The target is the protein with UniProt accession C3NG28.

Target sequence: MLIIIRPSGEIALKSPRSRRNFEHTLANNIRSVIKEGKIWRSQGVLFLEVNDNNKNIEELSKVFGIASFSPVMSIKSYNNNLEDIINKAKEVFAEIVKGKIFSVRAKRIGSHNFTSLDVQRKVGEALYPFSRGVNLENPEVEVFIEIRNDVAYFYYKIIKGPRGLPVGVAGKTVVLFSGGIDSPVATWMMMKRGSIPVILNFNLGGSVHRKFVLEELSVLRKWSGGHKLKLFIVNGTDVLIKLSQIEKRNRVVMLKRVMYKVAERLCDKANAKSITTGESLSQVSSQTMTNLYVTEYGIKYPIFRPLIGFDKEEIVELARKIGTYEYSIKLPEYCAISTKARTSVELDEVLKDEENLNIDYEKVLENSEVIEI

Starting nanobody, numbered sequentially along the chain: EVQLVESGGGLVKPGGSLRLSCAASGFTFSRYYAAWFRQAPGKEREFVSKIYTTGDTGYADSVKGRFTISRDNAKNSLYLQMNSLRAEDTAVYYCARWYREIQELMDIWGQGTLVTVSS

Co-folded model of the target and the binder:
């Protein structure tokens, strides 16, 4: 089975050098996901030759960088012979249009002795006897002919891909992955921009927390373009004991600062250039404008919050689409960092507490469990 | 009226066993993680063991394999079974409310019960 794969329009807008790199990365990711296939690039599209099965279609629909794809039949049209194209169209489309109202769409790339309109008219005439009629505005079935130089491609399915950029083109980001609803969605969004996530989880809920984090990452692994996901699990016991020494109102922001500081060390170790969180503005008391400012103060890597402007319901809709929602809701609420107390922290007080706690962030990371998914 | 009260401490020979109990009152014990800590003379209070609301447990390396934490939510009680006791286990043992929310972290402690391991 031959498939035409159409890269995201954003890739086509890149400079020639960047476009080649992005298309190459996309091809490599597809090859990693569809291991038995042959893939090559040609004039702004990718071709994939693979065994016909529904599993390959499902896997392709989760590869970032794909706008759409279509299984095709093809012929070589010697001397741009329109009669060969018409005969092949009847062979491929006769059963497809049988008893149905249809339309024909054609496009051409290259130089030909006929127009796209000539192809549409002639193929439409040839298919009409099998059909119930033609309707260009609202057909029951639409058939497509794409003529690229001396090869004509025939298809009637256009399967949507997830768009975005190929995983790998944007470098690595360390994701603070709590395992609630938001952090898996933030991870997915960073992969959609071509980033490879390195997962950092502070385990505050024991083996149940660990189980559902692993299940969520197994779902996200289907979207990674064949890239394995590296998970660092930190046991937070010693950090929590130290946090009991400071004022209750400062504990949540301080814990987040500890997480950010450990994430800095992981960025150094993993050659990542940013930290990603699932935080949205004002969703909880620790995520007010002031508290987010204090949380990230003095952190040397940029903090990306892809959900900063998202409503909780919008995040849930994405979590359902991605497939992580059903696992996220099984985590007990006390496994997440939350509080009903609504207090603004003071920067100078938090920095003083941080100095006095004197946490060894390198050691916290060194004691982590490392899992590759 | 929120309380944790430890009992079961005493004198025991090296290699012996002892079971500590902690009675909780004035709050819904079953909703909280719980923990045991200890403090030897001249030393800082140190973590011994914790138990989650799911029954999942964690232990300090120094006691792993020798101590077993458990809970009985119907009796609002926390337990620590200590086996193969050593002289370095001598300490005052404290029951603590671990947390339900971070701001409640270790906010309630018992008075402590003394365990002495001596030949």
């Amino acid at each position: 089975m031959l498939i035409i794969i159409r890269p995201s329009g954003e890739i086509a807008l890149k400079s020639p050098r960047s476009r080649r790199n992005f298309e190459h990365t996309l091809a490599n990711n597809i090859r990693s996901v569809i291991k038995e296939g042959k893939i090559w690039r040609s004039q702004g599209v990718l071709f994939l030759e693979v065994n016909d099965n529904n599993k390959n279609i499902e896997e392709l629909s989760k590869v970032f960088g794909i706008a759409s794809f279509s299984p095709v039949m093809s012929i070589k049209s010697y001397n741009n012979n329109l009669e060969d194209i018409i005969n092949k169209a009847k062979e491929v489309f006769a059963e497809i249009v049988k008893g149905k109202i249809f339309s024909v769409r054609a496009k051409r790339i290259g130089s030909h002795n006929f127009t796209s309109l000539d192809v549409q008219r002639k193929v439409g005439e040839a298919l009409y006897p099998f059909s119930r009629g033609v309707n260009l505005e609202n057909p029951e079935v639409e058939v497509f002919i794409e003529i690229r130089n001396d090869v004509a491609y025939f298809y009637y399915k256009i399967i949507k891909g997830p768009r975005g950029l190929p995983v790998g083109v944007a470098g690595k980001t360390v994701v603070l992955f709590s395992g609630g609803i938001d952090s898996p969605v933030a991870t997915w969004m960073m992969m959609k921009r071509g980033s490879i996530p390195v997962i950092l989880n502070f385990n505050l809920g024991g083996s149940v927390h660990r189980k559902f984090v692993l299940e969520e990452l197994s779902v996200l692994r289907k979207w990674s373009g064949g890239h394995k996901l590296k998970l660092f699990i930190v046991n937070g016991t010693d950090v929590l004991i130290k946090l009991s020494q400071i004022e209750k109102r400062n504990r949540v922001v301080m814990l987040k600062r500890v997480m950010y500081k450990v994430a800095e060390r992981l960025c150094d170790k993993a050659n990542a250039k940013s930290i990603t969180t699932g935080e949205s503005l004002s969703q909880v008391s620790s995520q007010t404008m002031t508290n987010l400012y204090v949380t990230e103060y003095g952190i040397k890597y940029p903090i990306f919050r892809p959900l900063i402007g998202f409503d909780k319901e919008e995040i849930v809709e994405l979590a359902r689409k991605i497939g992580t929602y059903e696992y996220s809701i099984k985590l007990p609420e006390y496994c997440a960092i939350s509080t009903k107390a609504r207090t603004s922290v003071e920067l100078d007080e938090v920095l003083k507490d941080e100095e006095n706690l004197n946490i060894d962030y390198e050691k916290v990371l060194e004691n982590s469990e490392v899992i590759e998914i | 009226e929120v309380q944790l009260v430890e009992s079961g401490g005493g004198l025991v020979k090296p290699g012996g066993s002892l079971r500590l109990s902690c009675a909780a009152s004035g709050f819904t014990f079953s909703r909280y993680y719980a923990a045991w800590f200890r403090q030897a003379p001249g030393k800082e209070r140190e973590f011994v063991s914790k138990i989650y609301t799911t029954g999942d447990t964690g232990y300090a390396d120094s006691v792993k394999g020798r101590f077993t934490i458990s809970r009985d939510n119907a009796k609002n009680s926390l337990y620590l079974q200590m086996n193969s006791l050593r002289a370095e286990d001598t300490a005052v043992y404290y029951c603590a409310r671990w947390y339900r929310e971070i701001q409640e972290l270790m906010d309630i402690w018992g008075q402590g019960t003394l365990v002495t391991v001596s030949s």

All structures here are computed, and each mutation's effect is inferred from a predicted interface rather than measured.

## Step 1: Positions 56 and 58

What does p.Asp56Thr/p.Gly58Trp do in the binder's CDR2? The variant is expected to be a far weaker binder than the starting nanobody, which remains the parent sequence, meaning the best design so far.

Asp56 hydrogen-bonds to both the backbone and side chain of target Ser207, while Gly58 makes no lasting contact. The mutant cannot be placed reliably on the target. Losing the carboxylate or adding a bulky indole could each be responsible.

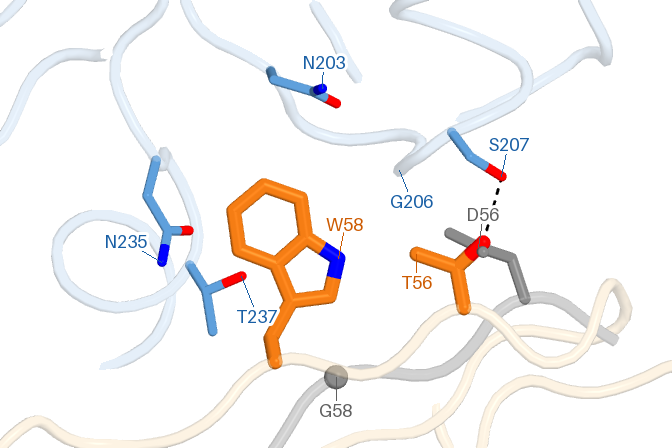
The p.Asp56Thr/p.Gly58Trp sites, with old side chains in gray, new ones in orange and target residues, including Ser207, Asn235 and Thr237, in blue. Each close-up shows one of several predicted models, with close polar atoms joined by dashes; the text follows the consensus of the predictions, so the two can differ.

## Step 2: Positions 58 and 98

How does p.Gly58His/p.Trp98Glu, spanning CDR2 and CDR3, fare? A much weaker binder is expected, so neither mutation is kept.

Trp98 lies against target Thr237, Leu240 and Ile241, a largely nonpolar patch that would probably suit a charged glutamate poorly. However, the variant has no dependable binding geometry, and His58 may share the blame.

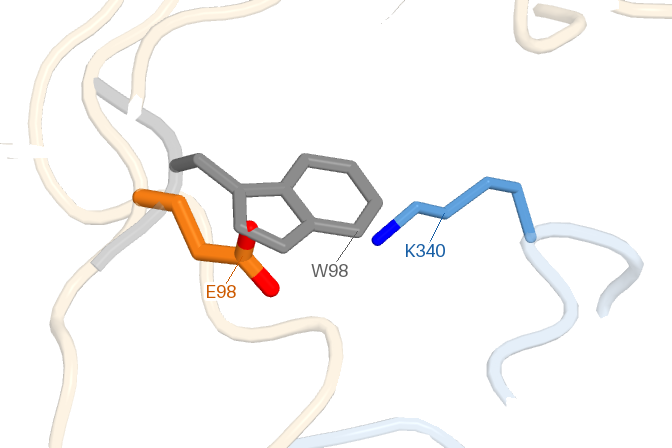
The p.Trp98Glu site with the binders superimposed, showing target Lys340.

## Step 3: Positions 58 and 103

What follows from p.Gly58Tyr/p.Gln103Glu in the same two loops? This design is expected to be a stronger binder and becomes the parent sequence.

Tyr58 reaches target Asn235 and Thr237, which glycine did not. Gln103 touched target Lys248 and hydrogen-bonded to Thr339 and Arg251; Glu103 stays against Lys248, adds a backbone hydrogen bond to it and forms a salt bridge with Arg342. A backbone hydrogen bond to target Arg251 also passes from binder Leu105 to Ile102. Added surface and charge pairing may both help, but their effects cannot be separated.

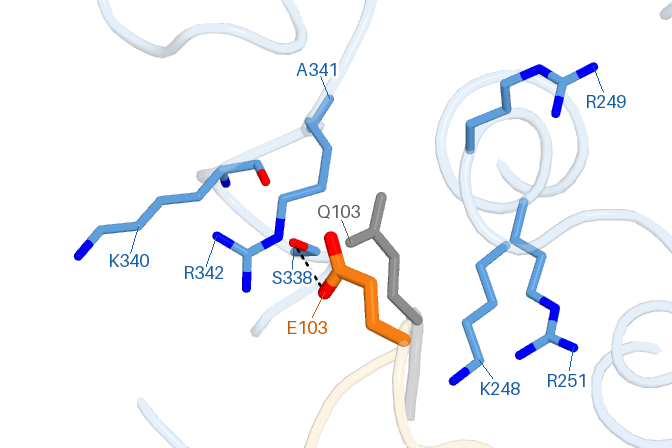
The p.Gln103Glu site among target residues including Lys248, Arg251 and Arg342.

## Step 4: Position 58

What happens with p.Tyr58Leu in CDR2? Predicted binding is far weaker, and tyrosine stays.

The ring rested on target Asn235 and Thr237, whereas the leucine variant finds no convincing placement. This suggests that a flat ring with a polar tip suits these polar neighbours better than a branched hydrocarbon does.

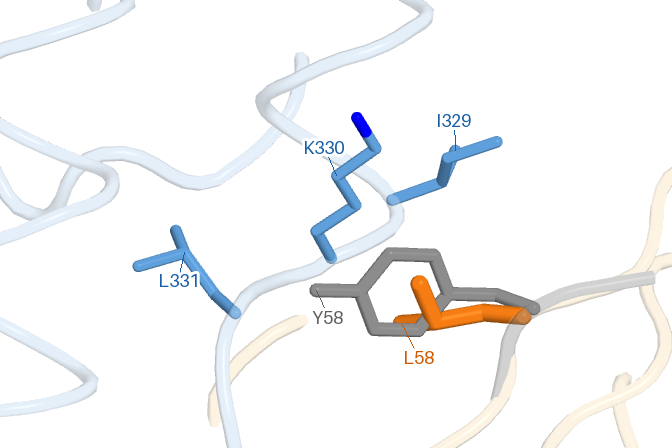
The p.Tyr58Leu site with the binders superimposed, showing target Ile329, Lys330 and Leu331.

## Step 5: Position 102

How does CDR3 respond to p.Ile102Met? The result is expected to be a much weaker binder and is set aside.

Ile102 touches target Arg251 and hydrogen-bonds to it through the backbone. With methionine, the complex is too uncertain to assign contacts. Both residues are hydrophobic, so isoleucine's compact, branched shape may be what supports the loop.

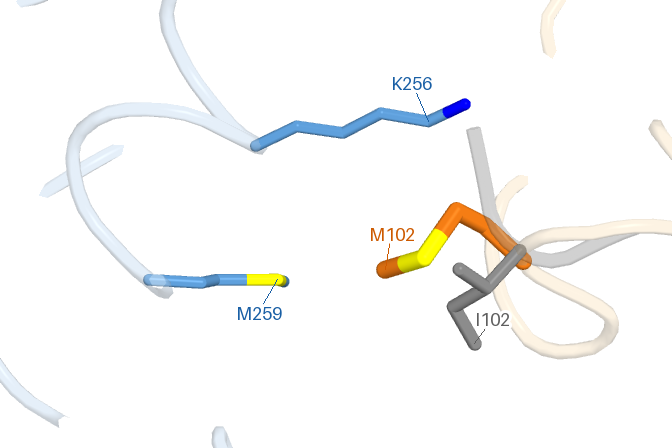
The p.Ile102Met site with the binders superimposed, showing target Lys256 and Met259.

## Step 6: Phenylalanine at 99

What does removing a CDR3 hydroxyl with p.Tyr99Phe do? Expected binding is about the same, and the parent sequence stands.

Tyr99 only grazes target Leu204 and Leu240, while Phe99 settles against Leu240 and Tyr334. Elsewhere, binder Tyr33 gains a hydrogen bond to target Tyr334, but binder Ile102 and Glu103 lose backbone hydrogen bonds. These changes may cancel out.

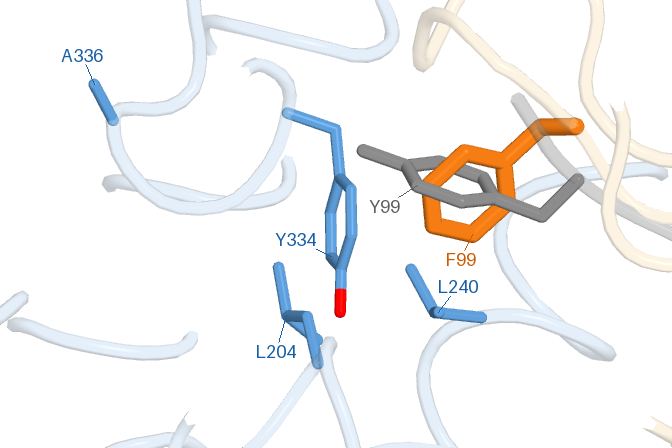
The p.Tyr99Phe site with target Leu204, Leu240, Tyr334 and Ala336.

## Step 7: Serine at 99

What about a small polar side chain, with p.Tyr99Ser? This variant is expected to be a far weaker binder and is not kept.

No trustworthy arrangement of the complex emerges. Tyrosine's faint contacts with target Leu204 and Leu240 seem too slight to explain so large a drop.

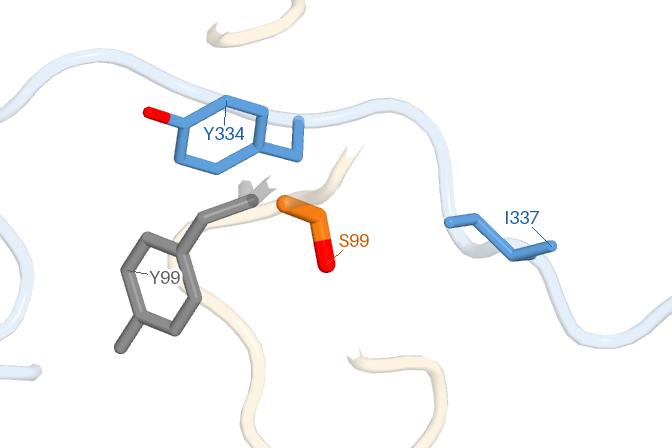
The p.Tyr99Ser site with the binders superimposed, showing target Tyr334 and Ile337.

## Step 8: Glycine at 99

And if p.Tyr99Gly removes the side chain altogether? A far stronger binder is expected, and it becomes the parent sequence.

Gly99 gives up tyrosine's light touch on the target and makes no stable contact of its own. Binder Ile102 gains contact with target Val252, while Glu103 loses its salt bridge to target Arg342 and Leu105 leaves target Leu243 and Ser244. These contacts do not explain the gain. Given the serine result, small size alone is unlikely to be the reason; glycine may permit a backbone shape that the other residues resist.

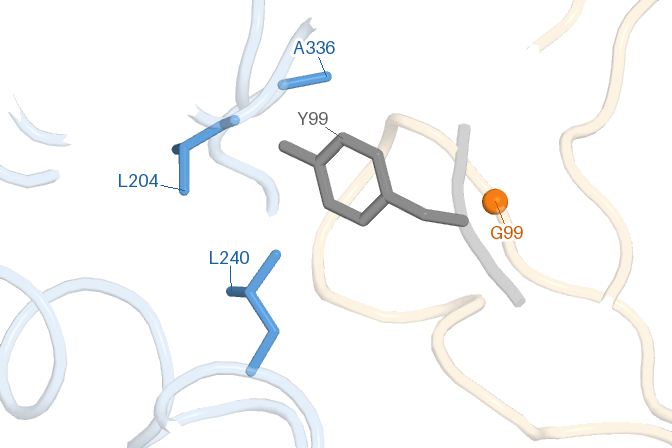
The p.Tyr99Gly site with target Leu204, Leu240 and Ala336.

## Step 9: Position 54

How does p.Thr54Leu in CDR2 compare? Predicted binding is essentially unchanged, so threonine is retained.

Either side chain touches target Val208, and the larger hydrophobe apparently adds little there. Binder Tyr33 and Tyr52 gain hydrogen bonds to target Tyr334 and Thr237, respectively, while binder Phe37 and Met106 lose touch with target Ile241.

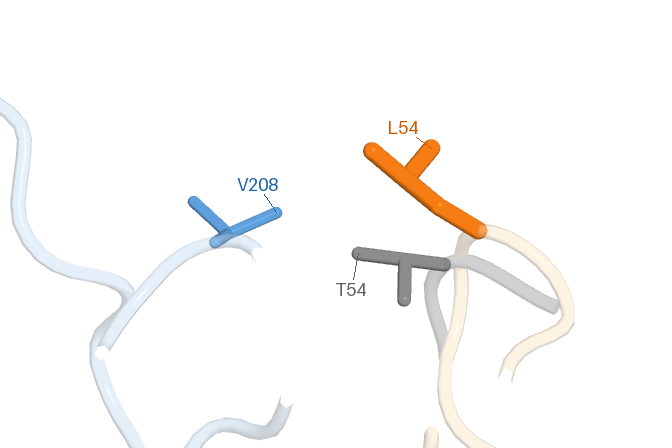
The p.Thr54Leu site beside target Val208.

## Step 10: Serine at 104

What comes of removing a CDR3 charge with p.Glu104Ser? The variant is expected to bind about as well as the parent sequence, which stays in place.

Glu104 has no consistent partner on the target, and Ser104 merely brushes target Arg251. The long acidic side chain therefore seems to contribute little.

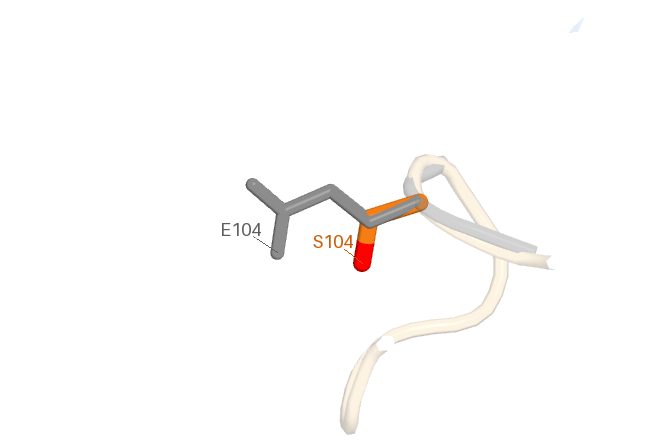
The p.Glu104Ser site, with no target residue near enough to be drawn.

## Step 11: Asparagine at 104

What does an amide do here, with p.Glu104Asn? It is expected to give a much weaker binder, and the mutation is dropped.

The nanobody's position on the target becomes uncertain. Glu104 had no steady contact to lose and serine is tolerated, so neither contacts nor lost charge explain this result.

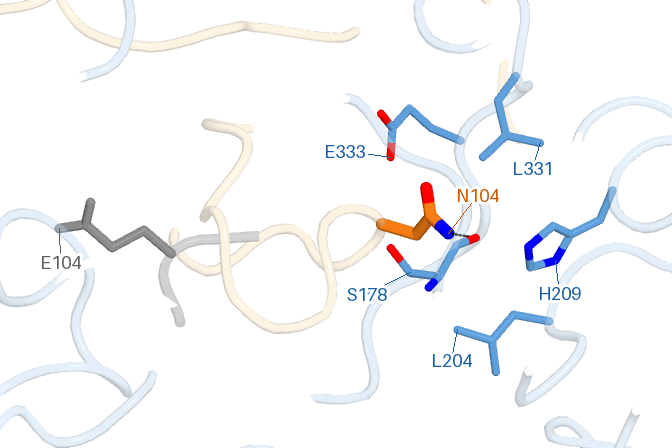
The p.Glu104Asn site with the binders superimposed, showing target residues including Leu204, His209 and Glu333.

## Step 12: Aspartate at 104

How does a shorter acid fare, with p.Glu104Asp? This design is expected to be a stronger binder and takes over as the parent sequence.

Unlike glutamate, Asp104 forms a salt bridge with target Lys248. Binder Tyr33, Tyr52 and Tyr58 also gain hydrogen bonds to target Tyr334, Thr237 and Asp238, respectively, although some contact with Ile241 is lost. Asparagine has similar length without the charge, and glutamate has the charge with a longer reach, so the benefit probably requires both features together.

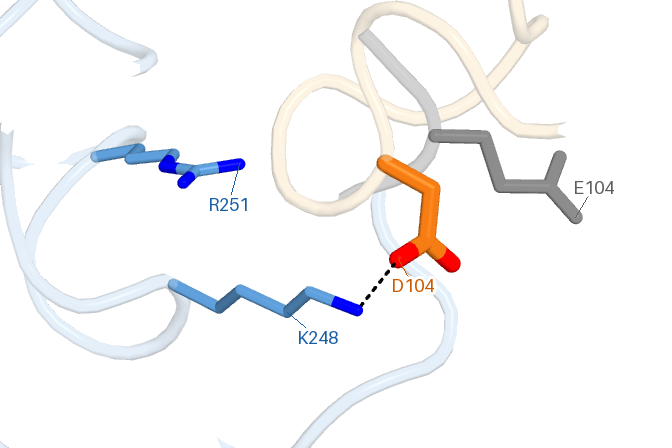
The p.Glu104Asp site with target Lys248 and Arg251.

## Step 13: Position 52

What is the effect of p.Tyr52Thr in CDR2? Expected binding falls sharply, and tyrosine is kept.

Tyr52 lies over target Gly205 and Gly206 and hydrogen-bonds to Thr237, whereas Thr52 holds no lasting contact. Glycines leave the backbone exposed for a flat ring to cover, and threonine is probably too short to do so. Binder Arg100 also loses its salt bridge with target Glu333.

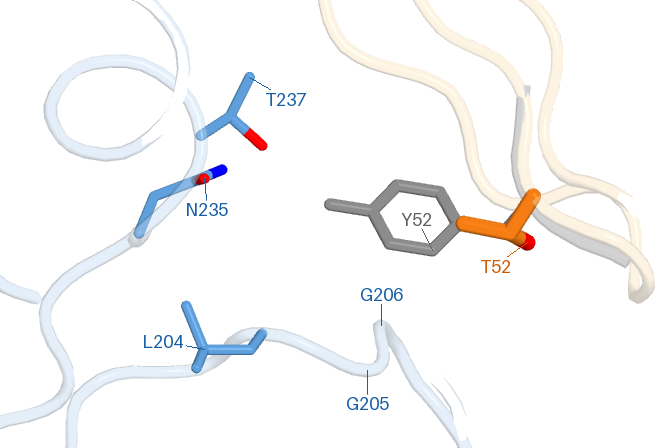
The p.Tyr52Thr site with target residues including Gly205, Gly206 and Thr237.

## Step 14: Positions 100 and 103

What happens when p.Arg100Asn/p.Glu103Leu removes two CDR3 charges? The variant is expected to be a far weaker binder, leaving the parent sequence unchanged.

Arg100 forms a salt bridge with target Glu333 and leans on Tyr334. Glu103 touches target Lys248 and hydrogen-bonds to Thr339 and, through the backbone, Arg251. The mutant docks differently, with Asn100 against target Val252 and Leu103 among target Leu204, Leu255 and Met259. Losing polar anchors may let the loop shift toward nonpolar surface, though neither mutation is tested alone.

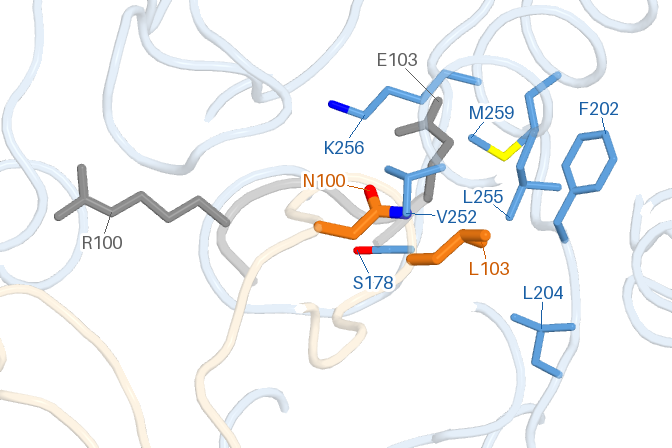
The p.Arg100Asn/p.Glu103Leu sites with the binders superimposed, showing target residues including Leu204, Val252, Leu255 and Met259.

## What the predictions favor

The highest-ranked design carries p.Gly58Tyr/p.Tyr99Gly/p.Gln103Glu/p.Glu104Asp. Its interface is modelled with confidence, and it is expected to be a far stronger binder than the starting nanobody.

Its sequence: EVQLVESGGGLVKPGGSLRLSCAASGFTFSRYYAAWFRQAPGKEREFVSKIYTTGDTYYADSVKGRFTISRDNAKNSLYLQMNSLRAEDTAVYYCARWGREIEDLMDIWGQGTLVTVSS

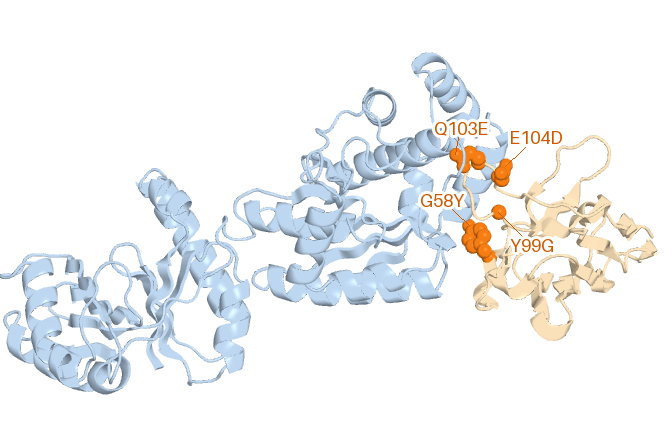
The whole final complex, with the target in pale blue, the binder in pale orange and side chains that differ from the start as orange spheres.

In CDR2, the predictions favor tyrosine at 52, over target Gly205 and Gly206, and at 58, against target Asn235, Thr237 and Asp238. Binder Asp56 supplies hydrogen bonds to target Ser207.

In CDR3, they favor hydrophobic side chains against the target's helices: Trp98 on Leu240 and Ile241, Ile102 on Val252 and Leu255, and Leu105 on Leu240 and Leu243. Around these, binder Arg100 pairs with target Glu333, while Glu103 and the short acid Asp104 face target Lys248. Glycine is preferred at 99, probably for the loop shape it allows.

The predictions argue against Thr52, Leu58, Ser99, Met102 and Asn104 in the binder. Replacing Asp56, Trp98 or Arg100, or putting leucine at 103, also looks risky, although that evidence comes only from paired mutations.